The target is the gamma subunit of sarcosine oxidase from Arthrobacter sp., and the binder is a 116-residue nanobody.

Target sequence: MASNTLIESTSLRRSPAEHLAEAMAQGSTAGAVVLREIAFATQVGVRAVPGSAGHAALAAALGTGLPQQVGEVAGAAEGTAVLWLGPDEFLAIAPEGSGLAGELVAALGGEPGQVIDLSANRSVLELSGPAAPLVLRKSCPADLHPRAFGVNRAIATTLANIPVLLWRTGEQSWYVLPRVFFTEHTVHWLIDAMTEFASPTVA

Starting nanobody: QLQLVESGGGLVQAGGSMRLSCAASGTIINYIMGWHRQAPGKQRELVAKIFDDITHYDDSVKGRFTISRDNTKNTVYLQMNSLKVEDTAVYYCAAGDVYSDELSYWGQGTQVTVSS

Structure prediction before any mutation:
């Protein structure tokens, strides 16, 4: 049997919120609101001008195409998705272990554009349940009503007084993507904001 | 383009205190400001970061160092207490824009030498 020390040596990768997993689980209430980390998602920054050969090549390599307007997401959270960050700027998100950055570099070739592995840049936090928008609205200024913020839409906004990408991934599910520096602050803020939805002891 | 200039370094006895300053050429309100250090023959390592009142410290300096900022003076400080010989390094101020993943700015560094 390999020792715990050997296993730890070969398993050096840590996600930004790994040390907060127990606190997130304890703060979660099934049927109301649940917070967890989506660890080790592949994240790739993409810059390419619409109409260029590079843009077309990257869109084809992604398989989803590239989003064209604010709020738009190409693809979906269950596979490869691409968030619109600006007219020529995008964030591709894919499951752990995807070789996406290398594939996109190869597809771009010598064409003008940029492909950057940003997997260590942002944390991916999932907030889900019927109370999720009630938690978010405590500090997020965006209109979270389904008429204004449909499923599979993503915007840059603020939460807990810091910048986040906010992505509605399902009817009752959201990904919150703060810069990694803000992970602990964001998680603690969310857990505190979730407190009112905890199961009462008096039931 | 944001320019950063460190000052306040020098020679100090072990157990002593020192305060570093980093003056920025423009507003720092939208930046994660930080201090890194590089000891001779070693890689540059994070010491502390701050945005607004949110801070992070490397474990080796927790409880001894305090990062702070004054947005009206566009200045970031590192108060270093209970200094150890292993704190000897060139200390660099750094800034990263919270809204853009592409931009990082670095100062030229200030030497801190802790004598035993």
């Amino acid at each position: 049997m390999a020792s715990n020390t050997l296993i730890e040596s070969t398993s050096l990768r840590r996600s930004p919120a790994e040390h907060l997993a127990e606190a997130m689980a304890q703060g979660s209430t099934a049927g109301a609101v649940v917070l967890r980390e989506i660890a080790f998602a592949t994240q790739v920054g993409v810059r390419a001008v619409p109409g260029s050969a590079g843009h077309a090549a990257l869109a084809a390599a992604l398989g989803t195409g590239l989003p064209q307007q604010v709020g738009e997401v190409a693809g979906a959270a269950e596979g490869t998705a691409v968030l619109w960050l600006g007219p020529d700027e995008f964030l591709a998100i894919a499951p752990e272990g995807s070789g996406l950055a290398g594939e996109l570099v190869a597809a771009l070739g010598g064409e003008p554009g940029q492909v950057i592995d940003l997997s260590a840049n942002r944390s991916v936090l999932e907030l889900s349940g019927p109370a999720a928008p009630l938690v978010l609205r405590k500090s997020c200024p965006a209109d979270l009503h389904p008429r204004a913020f449909g499923v599979n839409r993503a915007i840059a906004t603020t939460l807990a007084n810091i910048p986040v990408l906010l992505w509605r991934t399902g009817e009752q599910s959201w990904y919150v993507l703060p810069r990694v520096f803000f992970t602990e602050h964001t998680v603690h803020w969310l857990i505190d904001a979730m407190t009112e939805f905890a199961s009462p002891t008096v039931a | 383009q944001l320019q950063l200039v460190e000052s306040g370094g020098g020679l100090v006895q072990a157990g002593g205190s020192m305060r570093l300053s980093c003056a920025a050429s423009g507003t720092i309100i939208n930046y994660i400001m930080g201090w890194h250090r590089q000891a001779p023959g070693k890689q540059r390592e994070l010491v502390a970061k701050i945005f607004d009142d949110i801070t992070h410290y490397d474990d080796s300096v927790k409880g001894r160092f305090t990062i702070s900022r004054d947005n009206t003076k566009n200045t970031v400080y590192l108060q270093m207490n209970s200094l150890k010989v292993e704190d000897t390094a060139v200390y660099y101020c750094a800034a990263g824009d919270v809204y853009s993943d592409e931009l990082s700015y670095w100062g030229q560094g200030t030497q801190v030498t802790v004598s035993s």

Numbering runs sequentially along each chain, not by an antibody scheme. Structures and outcomes alike are computed, so every verdict on binding is a prediction, not a measurement.

The site spans a helix carrying target F181, F182 and H185, neighbouring strands, and loops bearing R122 and R179. At the start, binder I32 in CDR1 and K49, F51, I54 and H56 in CDR2 gather around the helix. In CDR3, V98 and Y99 rest on target P163, D101 pairs with target R122 and R179, and E102 with target R47.

## Step 1: V98W

The binder with V98W is predicted to be far weaker than the running best, here the starting design. Valine fits against target P163 and F182, whereas the tryptophan variant cannot be placed reliably. Presumably the space is too tight for an indole.

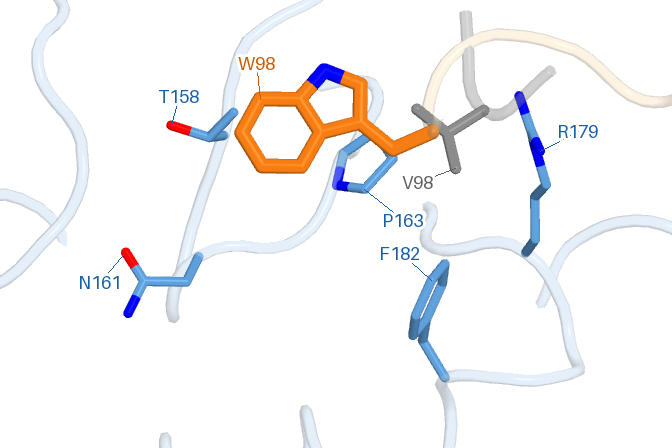
V98W near target P163 and F182, with the old side chain gray, the new one orange and target residues blue. Dashes in these pictures mark polar contacts in a single prediction; the text goes by what most predictions agree on, which may be fewer bonds.

## Step 2: I32E/D97H

Variant I32E/D97H is modelled as a severely compromised binder. Before the changes, I32 lies against target F181 and F182, and D97 makes a backbone hydrogen bond to target R179. Afterwards there is no trustworthy pose. A charge beside the phenyl rings may be costly, but the two effects cannot be separated here.

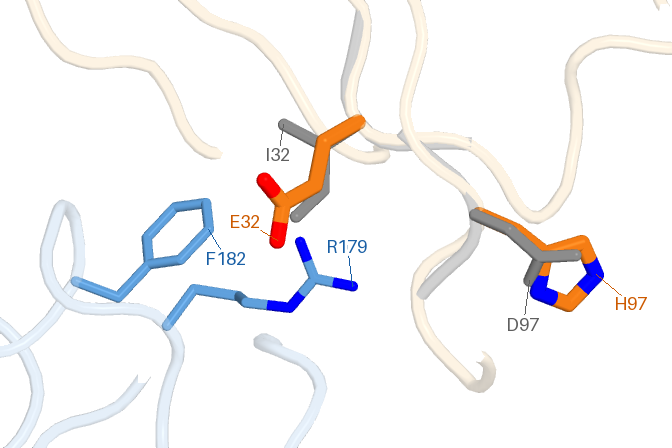
I32E/D97H by target R179 and F182, with the old binder laid onto the new pose.

## Step 3: H56K/Y99W

It would seem that H56K/Y99W leaves predicted affinity about where it was. Lysine keeps histidine's contact with target F181, and tryptophan adds target A156 to tyrosine's P163. The pose shifts, and the wider contact brings no net benefit.

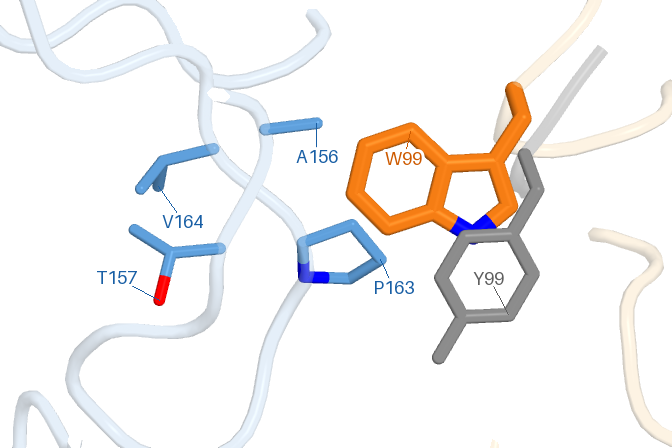
Y99W beside target A156, T157 and P163.

## Step 4: I54F/D97N

The computed effect of I54F/D97N is unfavorable for binding. Phenylalanine keeps isoleucine's helix contacts and adds target I162, while asparagine preserves the backbone bond. However, binder I32 loses target F182 and binder H56 loses target F181, so the larger ring may be displacing its neighbours.

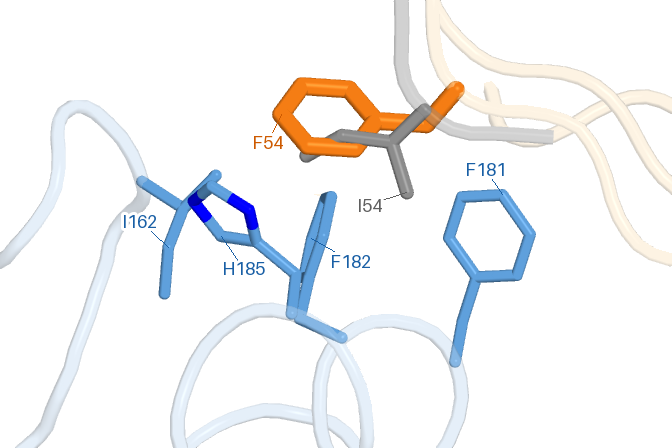
I54F among target I162, F181, F182 and H185.

## Step 5: Y99L/S100Q

For Y99L/S100Q, predicted affinity is flat. Leucine gives up tyrosine's hold on target P163, and glutamine, like serine, only grazes target R179. Binder E102 also loses its salt bridge to target R47, though it gains contact with L118, hinting that this ion pair is dispensable.

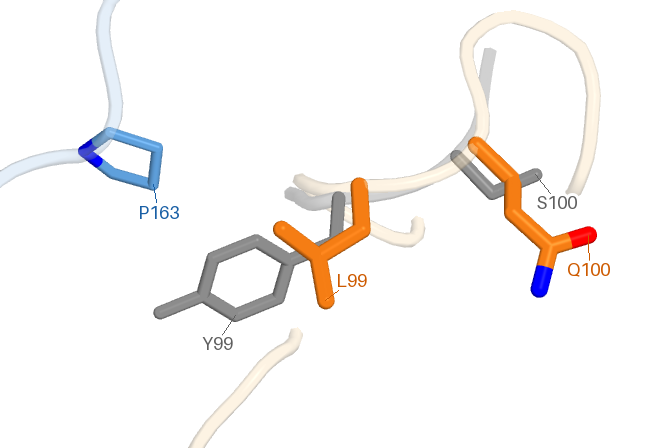
Y99L/S100Q with target P163.

## Step 6: H56L/D101F

The H56L/D101F variant's modelled affinity probably stays level with the running best. Leucine still meets target F181. In a shifted pose, position 101 trades its salt bridges and its hydrogen bond to target N121 for packing across target G45, V46, R47, E89 and I116. Nonpolar burial may repay the lost polar bonds.

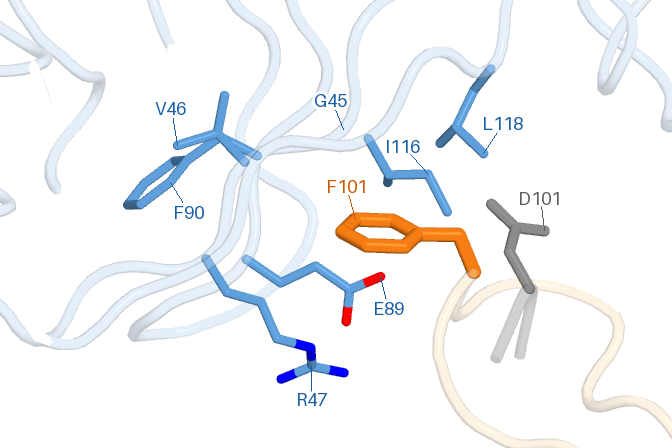
D101F against target G45, V46, R47, E89 and I116.

## Step 7: H56E/Y99W

The binder with H56E/Y99W is predicted to be comparable to the running best. Glutamate stays on target F181, and tryptophan spreads from target P163 over A156, T157 and T158. The pose moves, and binder D101 loses its bonds to target N121 and R179, possibly cancelling any gain.

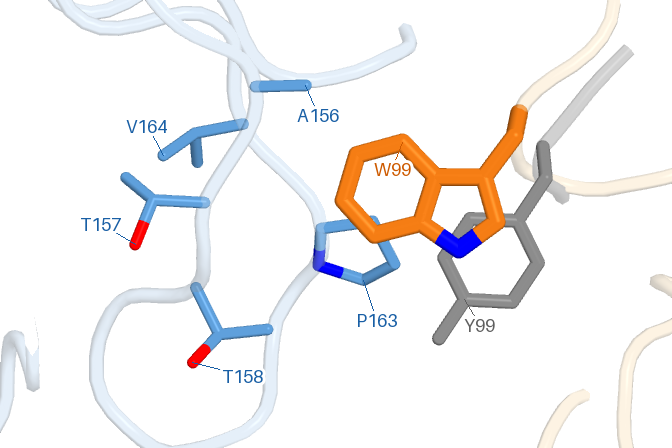
Y99W alongside target A156, T157, T158 and P163.

## Step 8: D97L/Y99W

Variant D97L/Y99W behaves in the model as an equivalent binder. Leucine retains the hydrogen bond to target R179, as a backbone interaction allows. Tryptophan again covers more strand surface, but binder D101 loses its bridge to target R179 and approaches the like-charged target E89.

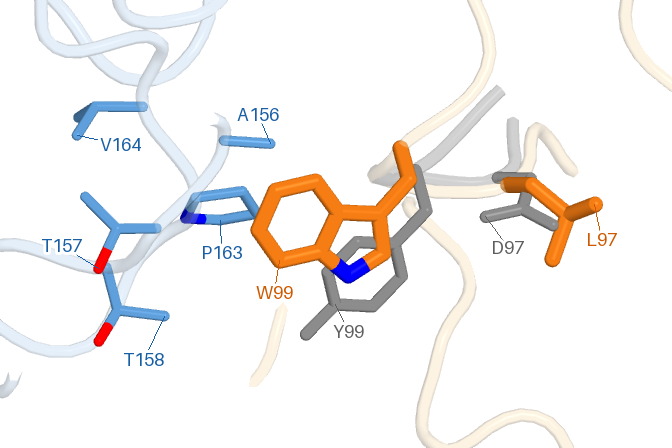
D97L/Y99W with target A156, T157, T158 and P163.

## Step 9: D52G

D52G appears to leave predicted affinity lower. Neither residue holds a steady contact with the target, so the cause is probably indirect. Glycine may loosen CDR2 between binder F51 and I54. Farther away, binder D97 loses its backbone bond to target R179.

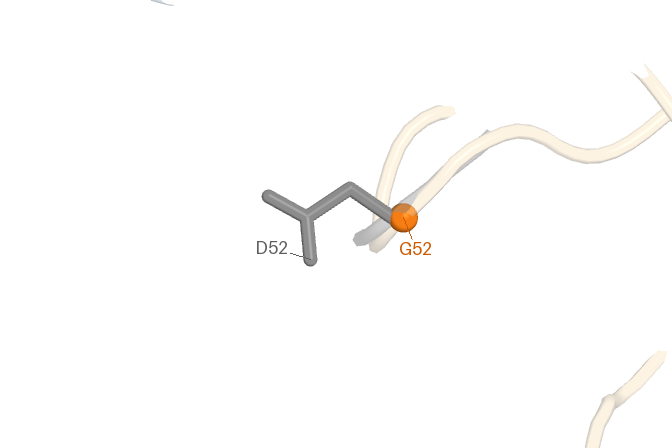
D52G, with no target residue close enough to draw.

## Step 10: H56L

On its own, H56L has an unfavorable computed effect on binding. Leucine touches target F181 as histidine does, but the pose shifts, separating binder F51 from target I162 and breaking binder D101's bridge to target R179. This suggests that D101F offsets a penalty in step 6. The start remains the running best.

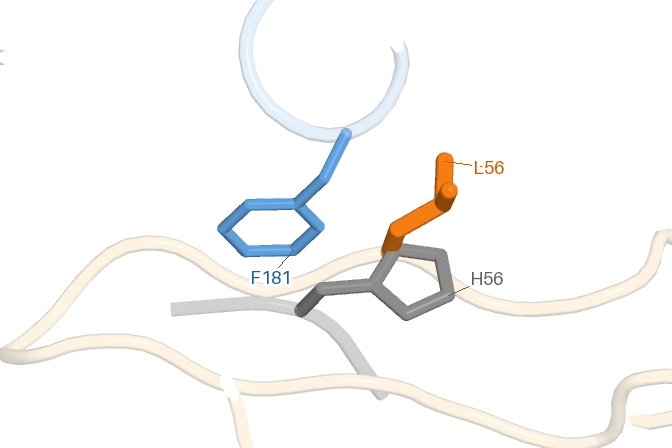
H56L next to target F181.

## Step 11: H56K/E102L

With H56K/E102L, predicted affinity goes up, and both changes are carried forward. Lysine maintains contact with target F181. Where glutamate offers a salt bridge to target R47, leucine settles onto G45, R47, E89, Q114 and I116, with a backbone bond to E89. In the shifted pose, binder S100 and D101 also hydrogen-bond to target E89, although binder V98 leaves target F182 and binder Y99 leaves target P163.

Despite its charges, this strand surface plausibly suits leucine: glycine leaves room, and isoleucine and the stems of the long polar side chains supply nonpolar walls. Neither change is tested alone, however.

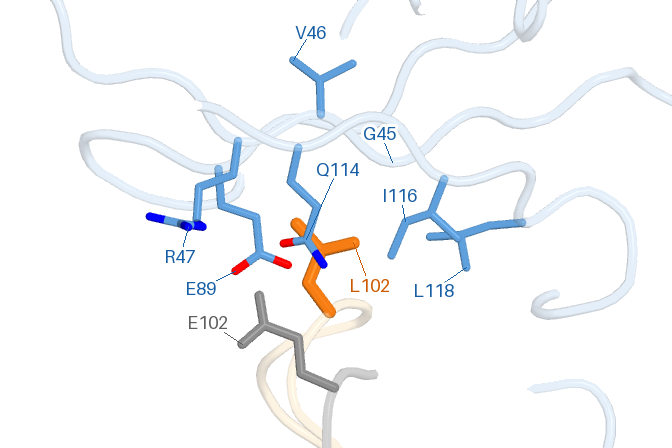
E102L among target G45, R47, E89, Q114 and I116.

## Step 12: G96E

The G96E variant's affinity is expected to rise above the running best, and the change is kept. Glycine has no steady target contact, and glutamate only brushes target R179. Attraction between opposite charges, or a less flexible CDR3, could help, but so faint a contact does not settle the reason.

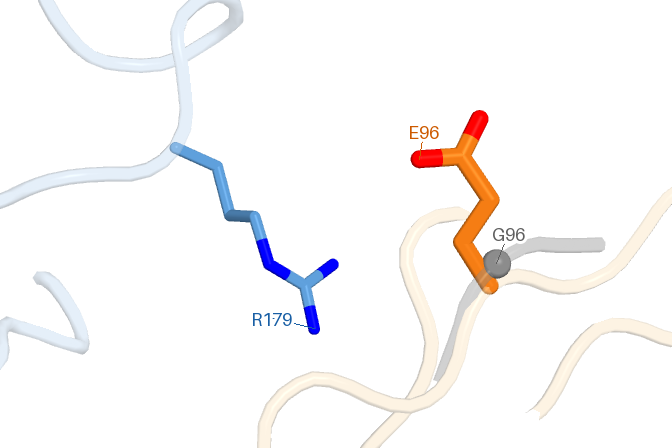
G96E near target R179.

## Step 13: E96D/D97H

The binder with E96D/D97H is predicted to match the running best. Aspartate forms a salt bridge with target R179, and histidine keeps the backbone bond. Binder D101 loses its own bridge to that arginine, so one acidic partner may simply replace another.

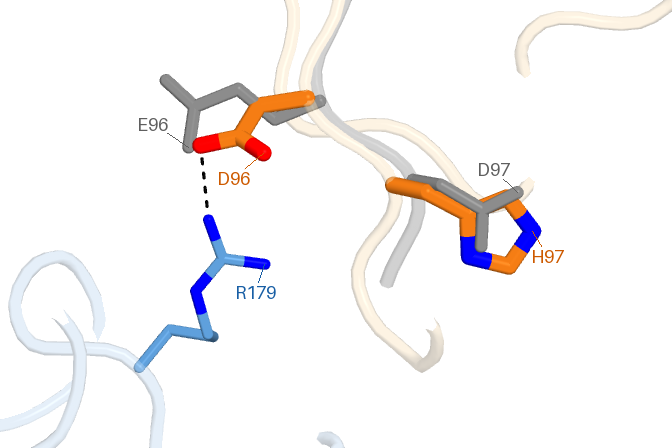
E96D/D97H beside target R179.

## Step 14: I54F/L102I

Variant I54F/L102I is modelled as equivalent to the running best. Phenylalanine again adds target I162. Isoleucine occupies much the same patch as leucine, gaining target V46 and losing Q114. Neither pairing that includes I54F improves the design, so extra bulk there has no evident value.

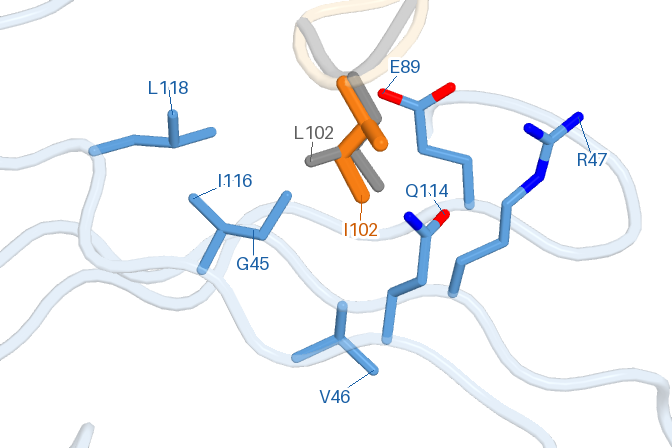
L102I by target V46, R47, E89, Q114 and I116.

## Step 15: D97Y/Y99W

It would seem that D97Y/Y99W leaves predicted affinity slightly higher, and the pair joins the running best. Position 97 keeps its backbone bond. Y99, which by now only skims target L85 and R179, gives way to an indole lying across target A156, T157, T158 and P163. That packing may help, but earlier pairs containing Y99W come out level, so the small gain cannot be assigned to it alone.

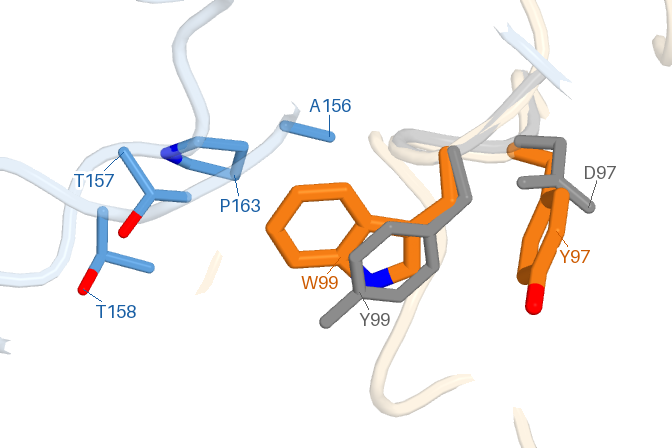
D97Y/Y99W with target A156, T157, T158 and P163.

## Step 16: Y97H/L102I

The computed effect of Y97H/L102I is neutral for binding. Both positions retain their backbone bonds. Isoleucine loses target R47 and Q114 but stays on G45, V46, E89 and I116, which apparently accept either aliphatic shape.

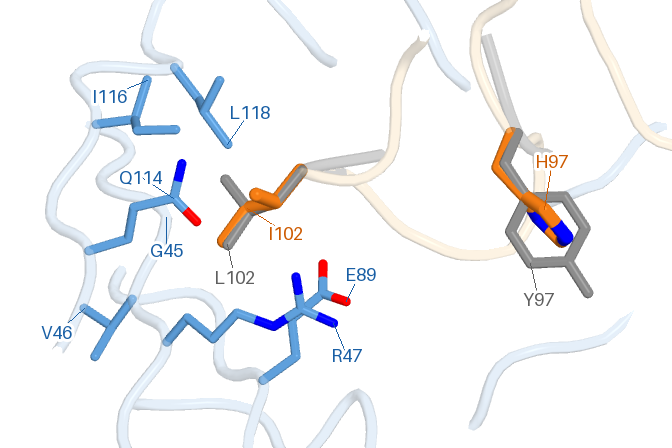
Y97H/L102I with target G45, V46, E89 and I116.

## Step 17: I32E/E96D

With I32E/E96D, predicted affinity goes down. In the running best, I32 lies against target R179, F181 and F182, and E96 now forms a salt bridge with that arginine. The new E32 takes over the bridge while staying against the rings, and D96 scarcely reaches the arginine. The exchange probably leaves a carboxylate in poorly suited surroundings.

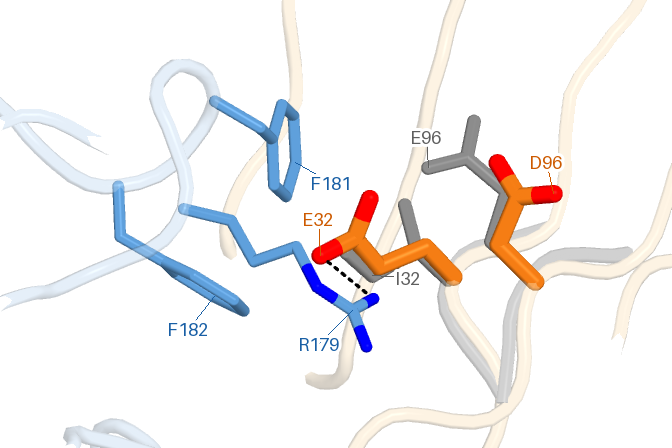
I32E/E96D near target R179, F181 and F182.

## Step 18: I32E

The I32E variant's affinity is expected to sink below the running best. Glutamate again pairs with target R179, and binder E96 loses its bridge even though it is unchanged. I32E is thus enough for a setback, probably because the acids compete and a charge must shed water beside target F181 and F182.

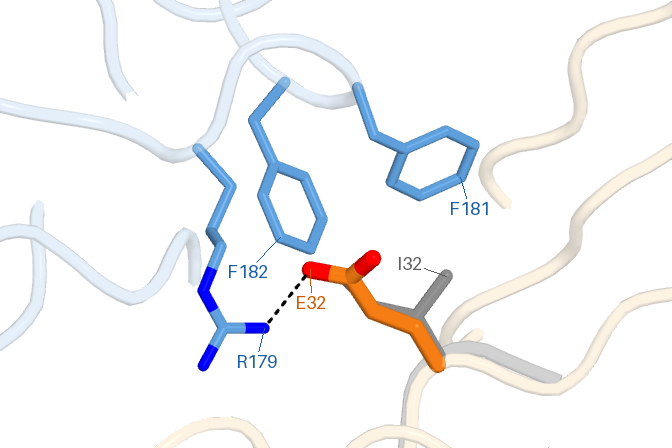
I32E beside target R179, F181 and F182.

## Step 19: I32A/L102T

The binder with I32A/L102T is predicted to be far weaker than the running best. Alanine holds none of isoleucine's contacts. Threonine hydrogen-bonds to target R47 but, of leucine's broad packing, keeps only target I116. Binder E96 also loses its salt bridge. Lost nonpolar contact at both positions probably contributes, in unknown shares.

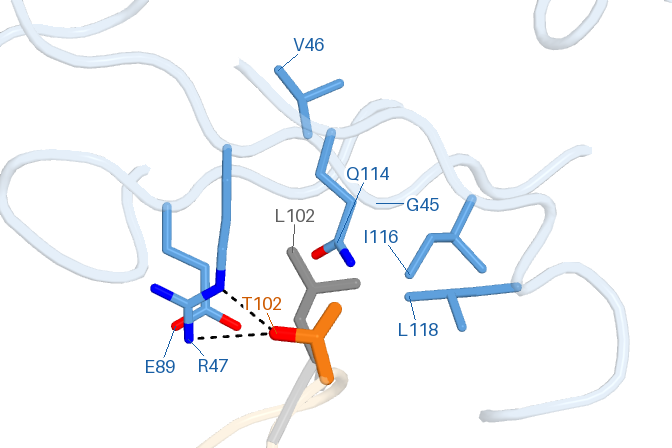
L102T among target G45, R47, E89 and I116.

## The overall best

The best design comes from step 15 and carries H56K/G96E/D97Y/Y99W/E102L. It is predicted to bind far better than the start, with a confidently modelled interface.

Final nanobody: QLQLVESGGGLVQAGGSMRLSCAASGTIINYIMGWHRQAPGKQRELVAKIFDDITKYDDSVKGRFTISRDNTKNTVYLQMNSLKVEDTAVYYCAAEYVWSDLLSYWGQGTQVTVSS

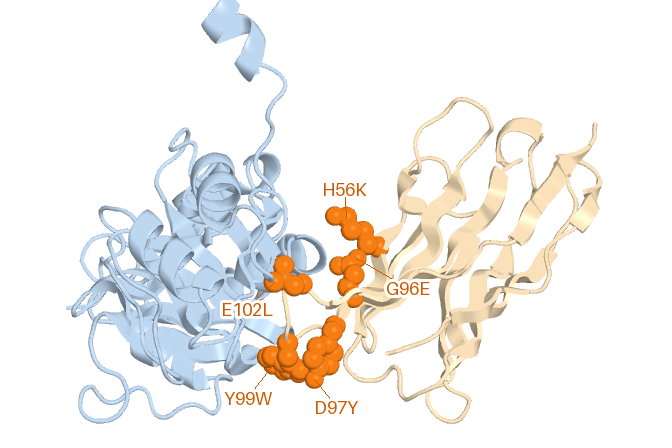
The final complex, with the target pale blue, the binder pale orange and side chains that differ from the start as orange spheres.

## What this target wants

The predictions favor nonpolar cover on two separate surfaces. Binder I32, F51 and I54 surround target F181 and F182, with K49 and K56 alongside F181. Leucine or isoleucine at binder 102 lies on the strands around target G45 and I116, with a backbone bond to E89. Target P163 takes a compact valine at binder 98 and accommodates tryptophan at 99.

Around target R179 and R122, the favored design places acids at binder 96 and 101, although phenylalanine at 101 is tolerated in one pairing. Binder 97 bonds through the backbone and accepts varied side chains.

The predictions argue against tryptophan at binder 98, glutamate at 32, glycine at 52, leucine alone at 56, and shrinking 32 and 102 together. They also caution against adding a salt bridge that merely takes a target arginine from its existing partner.